# Binding a Helical Surface of Cphy_3042

How can a small protein cover exposed nonpolar side chains while also satisfying the charged and polar groups around them? This is the problem posed by a largely helical site on Cphy_3042, a UPF0178 protein from Eubacteriales. Phenylalanine, methionine and leucine share this surface with asparagine, lysine and arginine, which are costly to remove from water unless they find new partners. All structures here, and all judgments of whether a mutation helps, harms or maintains binding, come from computation rather than measurement.

Target sequence: MKIVVDADACPVKGIIERLAKEHQIEVIMFIDTSHELYSDYSKIITVSKAPDAVDFALLNQTSPNDIVVTQDYGVAAMALGKKAKALHPSGKIFTNDNINQMLFERHIAKEQRRHGKQNLHSKNNKKRTTGDDIHFESSLNELLKSISS

Starting minibinder, 93 residues: QKFPYPGGIELSVINDNGEISVSLNLVAHLLESDDDEIDEFEEKLDDWVNEAAEKGIKYITLDDVEKFVKKYKDLLTEEEYERRLKRIEILRN

Computed backbone of the complex, before any changes:
Amino acid sequence: MKIVVDADACPVKGIIERLAKEHQIEVIMFIDTSHELYSDYSKIITVSKAPDAVDFALLNQTSPNDIVVTQDYGVAAMALGKKAKALHPSGKIFTNDNINQMLFERHIAKEQRRHGKQNLHSKNNKKRTTGDDIHFESSLNELLKSISS
Amino acid sequence: QKFPYPGGIELSVINDNGEISVSLNLVAHLLESDDDEIDEFEEKLDDWVNEAAEKGIKYITLDDVEKFVKKYKDLLTEEEYERRLKRIEILRN
């Protein structure tokens, strides 16, 4: 069991590594060539800047019971399909229900734009607060305990 | 109002003696567009998924998902087409 991270603009790398060290869990962090990342603990995999290259490399390394850290609902959906767990950097644990709700909301927003309306737009919350760090740590601890017990 | 993705909430991949199948809602996630409006490809996808759900189909083989993407290749840019094929291959392996 390992943690795989889309590390491009991931704000919780420090929390991930600290908890992974405590549980003796491998971490693999994926970045594209426009970024540099150094870690004395995590394995760093650098991929090309091609569209979705980080996502595909991350998912290729994802196995059942792994924890995927991503902001992307599509990546999270594929991770759940592979029997992995998925966690957003805000601390939201992706579930079948909330991913399917997001798909539904996105579809409705697209239908509204198709008819010239813009009042319904499917977006993730862009605000990040100190509460997000606490929530993320709590959620990751919950996932780590459920798998390792 | 009809939900575009009937047939349950499951997001799963199953392996039946080497034949890989994906749940109906996972098919929708694999092939959905990232842009801000529904295009003709997504209309065909919605039609296909809804027909499968009405017949009580819960899983579609990755081979059939790939055939669908190839059938409607002309509705996709080359980049969009290749991206969908890559997603299929990730789940096949």
């Amino acid at each position: 069991m390992k943690i795989v991270v889309d590390a491009d603009a991931c704000p919780v790398k420090g929390i991930i590594e600290r908890l992974a060290k405590e549980h003796q869990i491998e971490v693999i962090m994926f970045i594209d060539t426009s970024h540099e990342l150094y870690s004395d603990y995590s394995k760093i995999i650098t991929v090309s800047k091609a569209p979705d290259a980080v996502d595909f490399a991350l998912l290729n390394q994802t196995s059942p019971n792994d924890i995927v850290v991503t902001q992307d609902y599509g990546v999270a959906a594929m991770a759940l399909g592979k029997k992995a767990k998925a966690l957003h950097p805000s601390g939201k644990i992706f579930t079948n229900d909330n991913i399917n709700q997001m798909l539904f909301e996105r579809h409705i927003a697209k239908e509204q734009r198709r008819h010239g309306k813009q009042n319904l737009h499917s977006k993730n919350n862009k605000k990040r607060t100190t509460g997000d760090d606490i929530h993320f740590e709590s959620s990751l601890n919950e996932l780590l305990k459920s798998i390792s017990s | 109002q009809k939900f575009p993705y009937p047939g349950g909430i499951e997001l799963s991949v199953i392996n039946d003696n080497g034949e890989i199948s994906v749940s109906l809602n996972l098919v929708a996630h694999l092939l959905e567009s990232d842009d801000d409006e529904i295009d003709e490809f997504e209309e065909k996808l919605d039609d296909w998924v809804n027909e499968a759900a009405e017949k009580g189909i819960k899983y579609i083989t990755l081979d059939d998902v790939e055939k669908f993407v190839k059938k409607y290749k002309d509705l996709l840019t080359e980049e969009e087409y290749e991206r969908r094929l890559k997603r299929i291959e990730i789940l096949r392996n």

In the starting model, the binder's N-terminal loop runs past target Phe104, Asn100 and Asn96. Binder helices 1 and 4 both meet target Met78, and an acidic stretch leading into helix 2 faces target Lys110, Arg113 and Arg114. Each mutant is made from, and compared with, the best design so far. All mutations are in the binder.

## The N-terminal loop, helix 1 and the acidic loop

The first mutant, L11H with D35Y, is computed to be unfavorable. Binder Leu11 rests against target Ala77, Leu80, Asn96 and Ile99, whereas histidine offers only a hydrogen bond to Asn96. The backbone hydrogen bond between binder Val13 and target Gly81 also disappears. Binder residue 35 merely grazes target Lys110 in either form. Lost nonpolar packing is a plausible cause, although the two mutations cannot be separated.

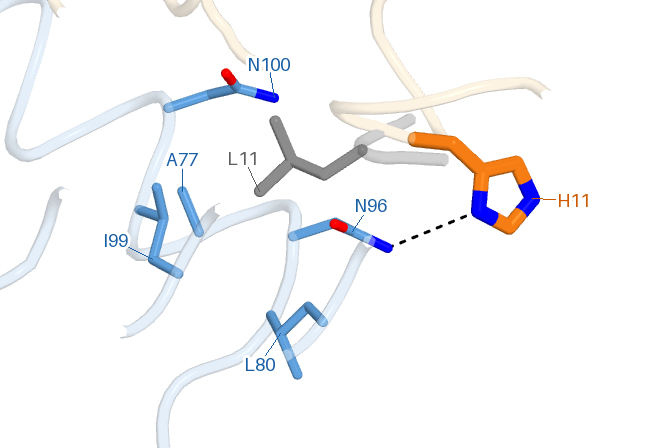
L11H is shown near target Ala77, Leu80, Asn96 and Ile99, with the old side chain gray, the new one orange and target residues blue. These views use one predicted model apiece and draw its polar contacts as dashes; some don't hold up in repeat predictions, and the text doesn't count them.

Pairing L26W with D36W is computed to be strongly unfavorable. Originally, Leu26 in binder helix 1 contacts target Ala77 and Met78, while binder Asp36 lies against target Arg113 and hydrogen-bonds to it through the backbone. The mutant cannot be placed reliably on the target. Tryptophan may be too bulky at either position.

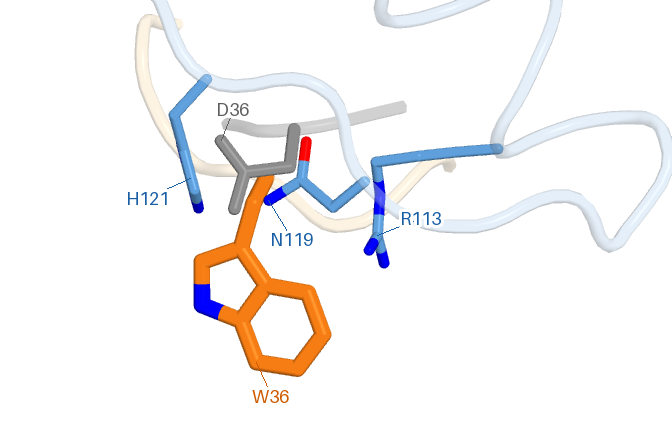
D36W is shown with target Arg113, Asn119 and His121.

The combination of L11D and D36E is computed to be unfavorable. Like histidine, binder Asp11 trades leucine's packing for a hydrogen bond to target Asn96, and binder Glu36 only brushes target Arg113. The binder shifts, its His29 moving from target Ala77 and Ile99 toward Gly74. Both polar replacements at position 11 suggest that hydrogen bonding poorly repays the uncovering of a nonpolar patch, though neither is tested alone.

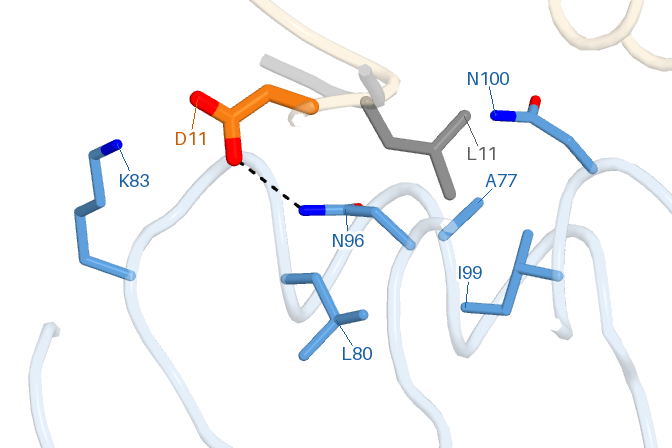
L11D is shown among target Ala77, Leu80, Asn96 and Ile99.

For E10L with H29R, the computed effect is very unfavorable. Binder Glu10 starts with little contact to target Asn96, but His29 in helix 1 sits against target Ala77, Ile99 and Leu103. No dependable arrangement emerges for the mutant. A long, charged arginine may fit badly among these nonpolar neighbors.

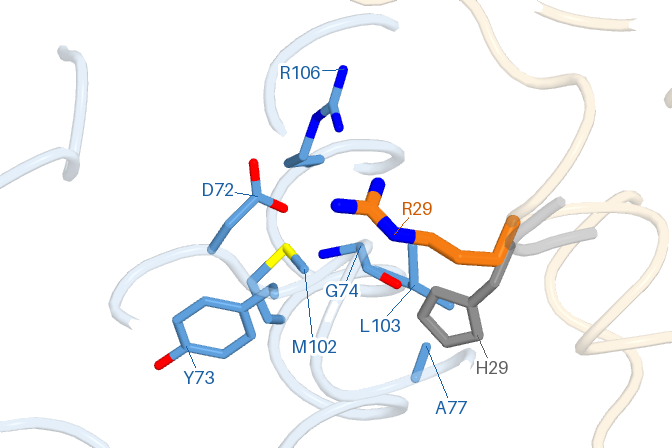
H29R is shown with target residues including Gly74, Ala77, Leu103 and Arg106.

## Helix 4 and the surface around target Phe56

E37H together with I90E is computed to be highly unfavorable. Binder Glu37, in the acidic loop, hardly reaches target Lys110, while Ile90 in helix 4 covers target Phe56, Leu59 and Met78. The mutant's placement is uncertain, but burying a carboxylate in this hydrophobic cluster would be expected to cost binding energy.

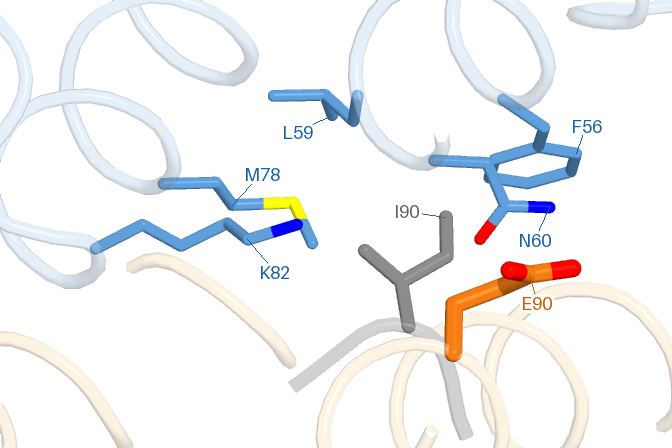
I90E, overlaid on the earlier design's pose, is shown with target Phe56, Leu59, Met78 and Lys82.

Combining H29V with I90K is also computed to be strongly unfavorable. Both original binder residues touch nonpolar target side chains, and their replacements yield no trustworthy complex. Either charge at position 90 thus accompanies a large loss, consistent with a need for hydrophobicity. Valine's shorter reach at position 29 could contribute too.

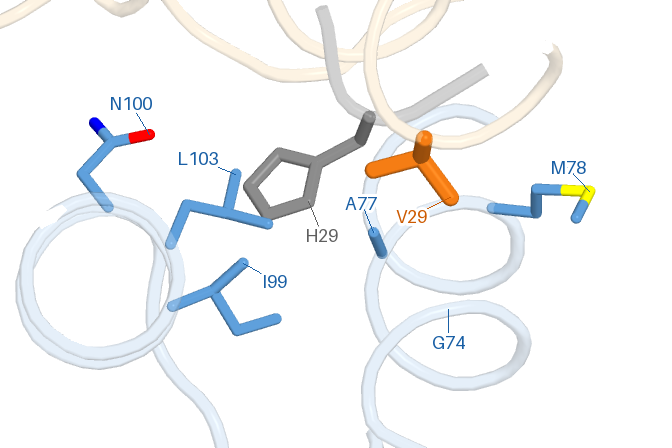
H29V is shown beside target Gly74, Ala77, Met78, Ile99 and Leu103.

The mutant carrying P4E and K86F is computed to be unfavorable. Binder Pro4 leans on target His107, whereas glutamate at this loop position only skims target Phe104. In helix 4, residue 86 meets target Phe56 as either lysine or phenylalanine, but binder Arg83 loses its packing against Phe56, and binder Ile90 leaves target Met78. The added ring may disturb its neighbors' fit.

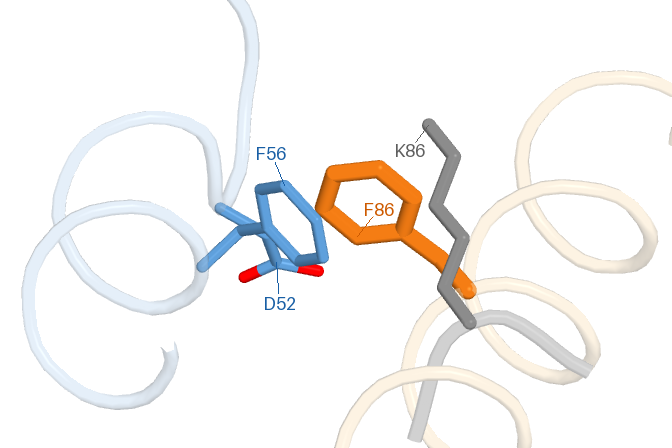
K86F is shown next to target Asp52 and Phe56.

## The strands and the interface rim

On its own, S12Y is computed to be strongly unfavorable. Ser12, in binder strand 1, makes only glancing contact with target Gly81 and Lys83, yet tyrosine leaves the complex without a reliable model. There may simply be no room for a ring. The starting design remains the best so far.

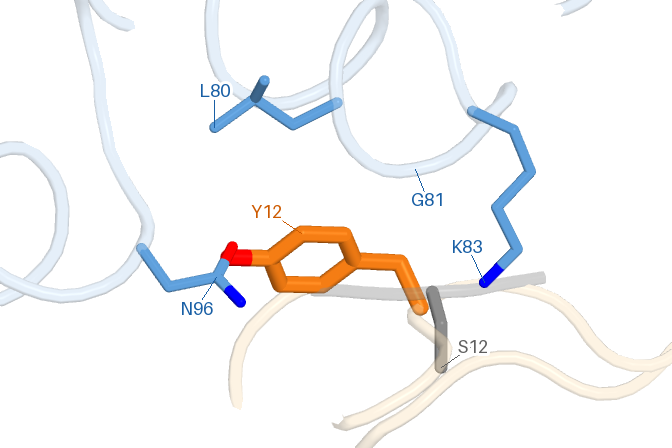
S12Y, overlaid on the earlier design's pose, is shown with target Leu80, Gly81, Lys83 and Asn96.

I9L with E32K is computed to be favorable, and both loop mutations are carried forward. Binder residue 9 loses its backbone hydrogen bond to target Asn100. Residue 32 gives up a salt bridge with target Arg106, leaving lysine in faint contact with Arg106 and Leu103. Meanwhile, the backbone of binder Gln1 bonds to target His107, and binder Ala28 settles against target Leu103. The local losses do not explain the improvement, which may arise from these wider adjustments.

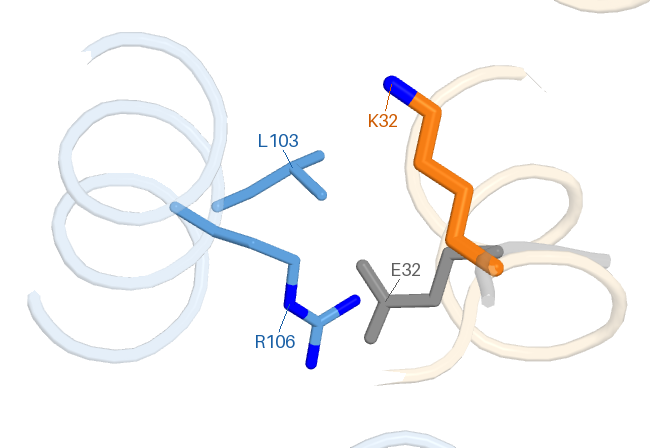
E32K is shown with target Leu103 and Arg106.

The computed effect of S23N is unfavorable. Neither serine nor asparagine at this position in binder strand 2 keeps a contact with the target. Binder Gln1 loses its bond to target His107, although binder His29 gains one to target Asn100 and binder Lys32 meets target Leu103. These exchanges offer no clear explanation.

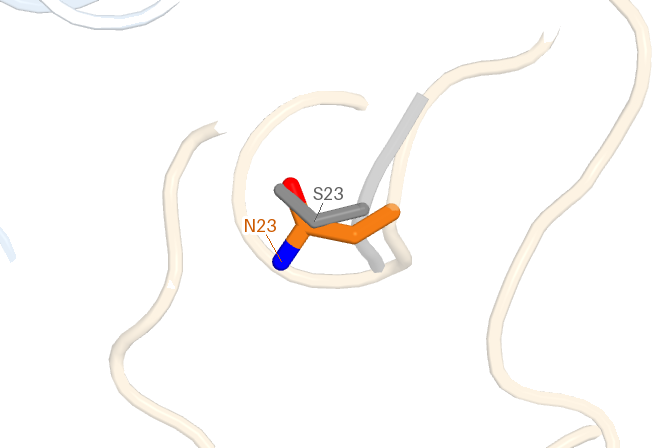
S23N is shown with no target residue near enough to draw.

Together, N17K and E82D are computed to be favorable, giving a new best design so far. Neither loop position 17 nor helix 4 position 82 engages the target steadily, before or after. However, the backbones of binder Tyr5, Gly8 and Leu9 gain hydrogen bonds to target Asn100, Asp97 and Asn96, respectively, while binder Glu10 and Leu11 lose some contacts. The benefit seems indirect and cannot be assigned to either mutation.

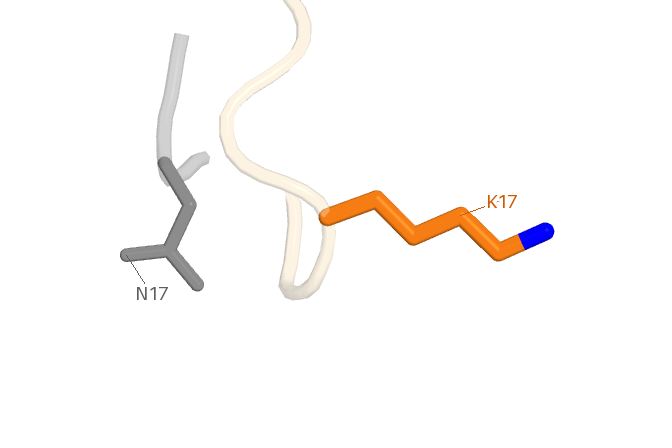
N17K is shown with the old binder overlaid on the new pose and no target residue close enough to draw.

## Around target Asn96 and Met78

G8H with L91H is computed to be very unfavorable. Histidine at binder position 8 loses glycine's backbone bond to target Asp97, and neighboring loop bonds rearrange. In helix 4, His91 retains leucine's contacts with target Met78 and Gly81 and adds a hydrogen bond to the Met78 backbone. The loop may need glycine's flexibility, or burying a polar ring at position 91 may be costly.

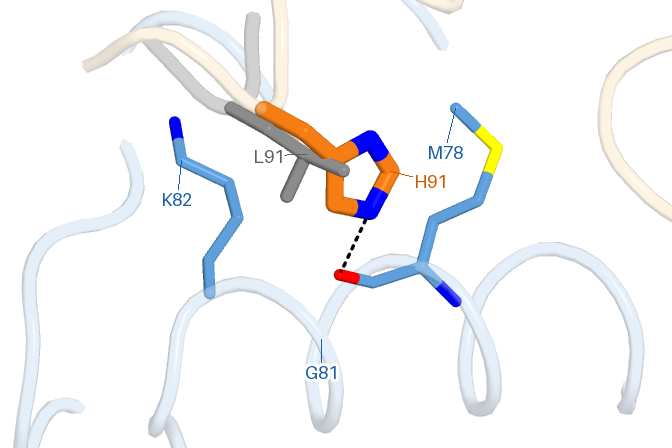
L91H is shown against target Met78, Gly81 and Lys82.

The single mutation L9Y is computed to be unfavorable. The backbone of binder Leu9 bonds to target Asn96, which Tyr9 scarcely touches. Binder Tyr5 and Gly8 lose their backbone bonds too, although binder His29 and Asp35 gain bonds elsewhere. The larger side chain may disturb how the whole loop lies.

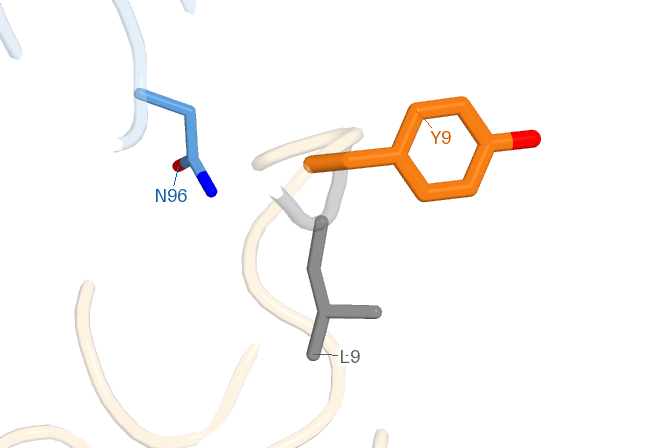
L9Y is shown beside target Asn96.

For I90A with L91F, the computed outcome is strongly unfavorable. Binder Ile90 by now contacts target Phe56, Leu59, Met78 and Lys82, while alanine offers just a backbone hydrogen bond to Lys82. Binder Phe91 keeps leucine's contacts and also reaches target Lys82. As with the charged replacements at position 90, lost hydrophobic coverage is a likely cause, and a larger neighbor apparently cannot compensate.

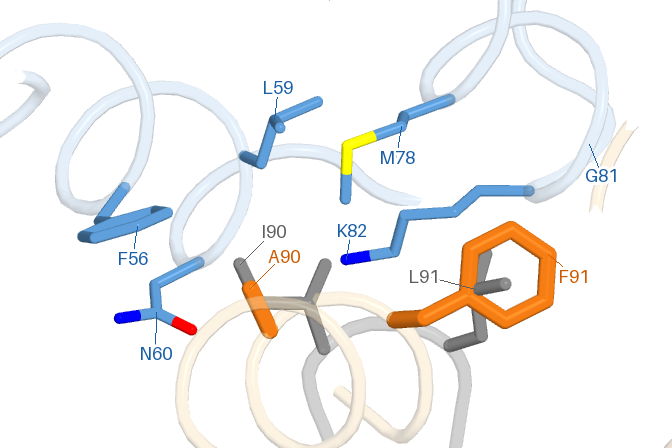
I90A and L91F are shown with target Phe56, Leu59, Met78, Gly81 and Lys82.

## Along target His107 and Lys110

A28L is computed to be favorable and joins the best design so far. In binder helix 1, alanine touches target Leu103, whereas the longer leucine reaches His107, a turn farther along the target helix. Binder Tyr5 now lies against target Gln101 and Phe104, and binder Pro6 against target Asn100, although some loop hydrogen bonds are lost. This mutation earns the credit alone, plausibly by covering the histidine ring and allowing the loop to repack.

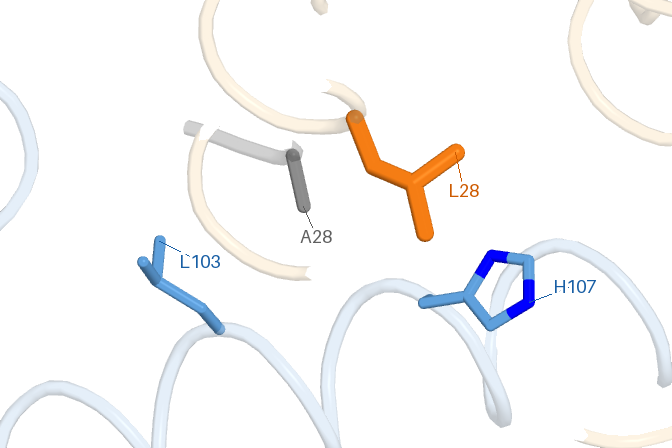
A28L is shown with target Leu103 and His107.

With D35L, the computed change is unfavorable. Both residues bond to target Lys110 through the binder backbone, but binder Gly7 loses its bond to target Asn100. The local contacts do not explain the result. Removing a negative charge near this basic stretch of the target may reduce longer-range attraction.

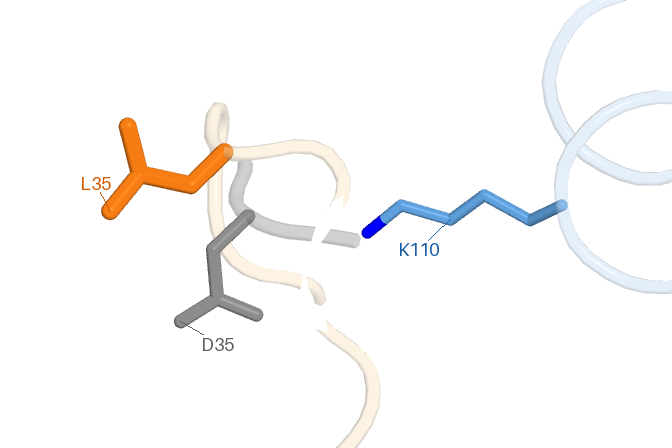
D35L is shown next to target Lys110.

## Strand 1 beside target Gly81

S12F is computed to be highly unfavorable. In the best design so far, binder Ser12 nestles against target Gly81, hydrogen-bonds to its backbone, and uses its own backbone to bond to target Lys83. Phenylalanine keeps only the packing, and binder Pro6 and Gly7 lose contacts as well. Taken with S12Y, this suggests that the position suits a small side chain with a hydroxyl close to the backbone.

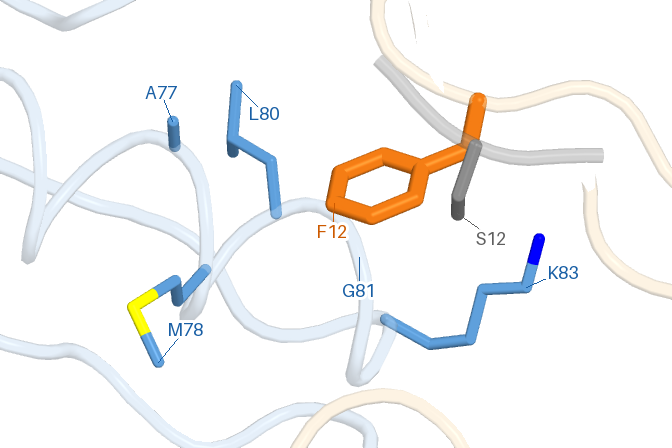
S12F is shown among target Ala77, Met78, Leu80, Gly81 and Lys83.

## The interface as a whole

The overall best design carries I9L, N17K, A28L, E32K and E82D, and its predicted binding is far more favorable than that of the starting design. Its interface is modelled with confidence.

Final sequence: QKFPYPGGLELSVINDKGEISVSLNLVLHLLKSDDDEIDEFEEKLDDWVNEAAEKGIKYITLDDVEKFVKKYKDLLTEEEYDRRLKRIEILRN

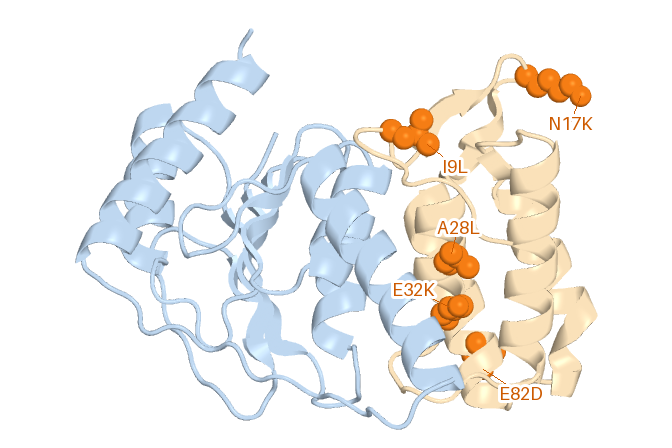
The final complex is shown with the target pale blue, the binder pale orange and side chains that differ from the start as orange spheres.

The predictions favor a binder that covers the target's nonpolar patches with medium-sized aliphatic side chains. Binder Ile90 covers target Phe56, Leu59 and Met78, with binder Leu91 alongside. Binder Leu11 meets target Ala77, Leu80 and Ile99, and binder Leu28 reaches target His107. Histidine appears to suit binder position 29, where it combines packing with a hydrogen bond to the backbone of target Gly74. Of these preferences, only leucine at 28 is isolated by a single mutation.

Around these patches, the predictions favor a small polar residue at binder position 12 and a glycine-containing loop whose backbone can reach target Asp97 and Asn100. They also favor keeping acidic residues opposite target Arg106, Lys110 and Arg113, where binder Asp34, Glu42 and Asp36 form the respective salt bridges, and where aspartate is preferred to leucine at position 35. They argue against aromatic rings at binder positions 9 and 12 and, more tentatively because those mutations come in pairs, against polar residues at 11 and charged or very small residues at 90.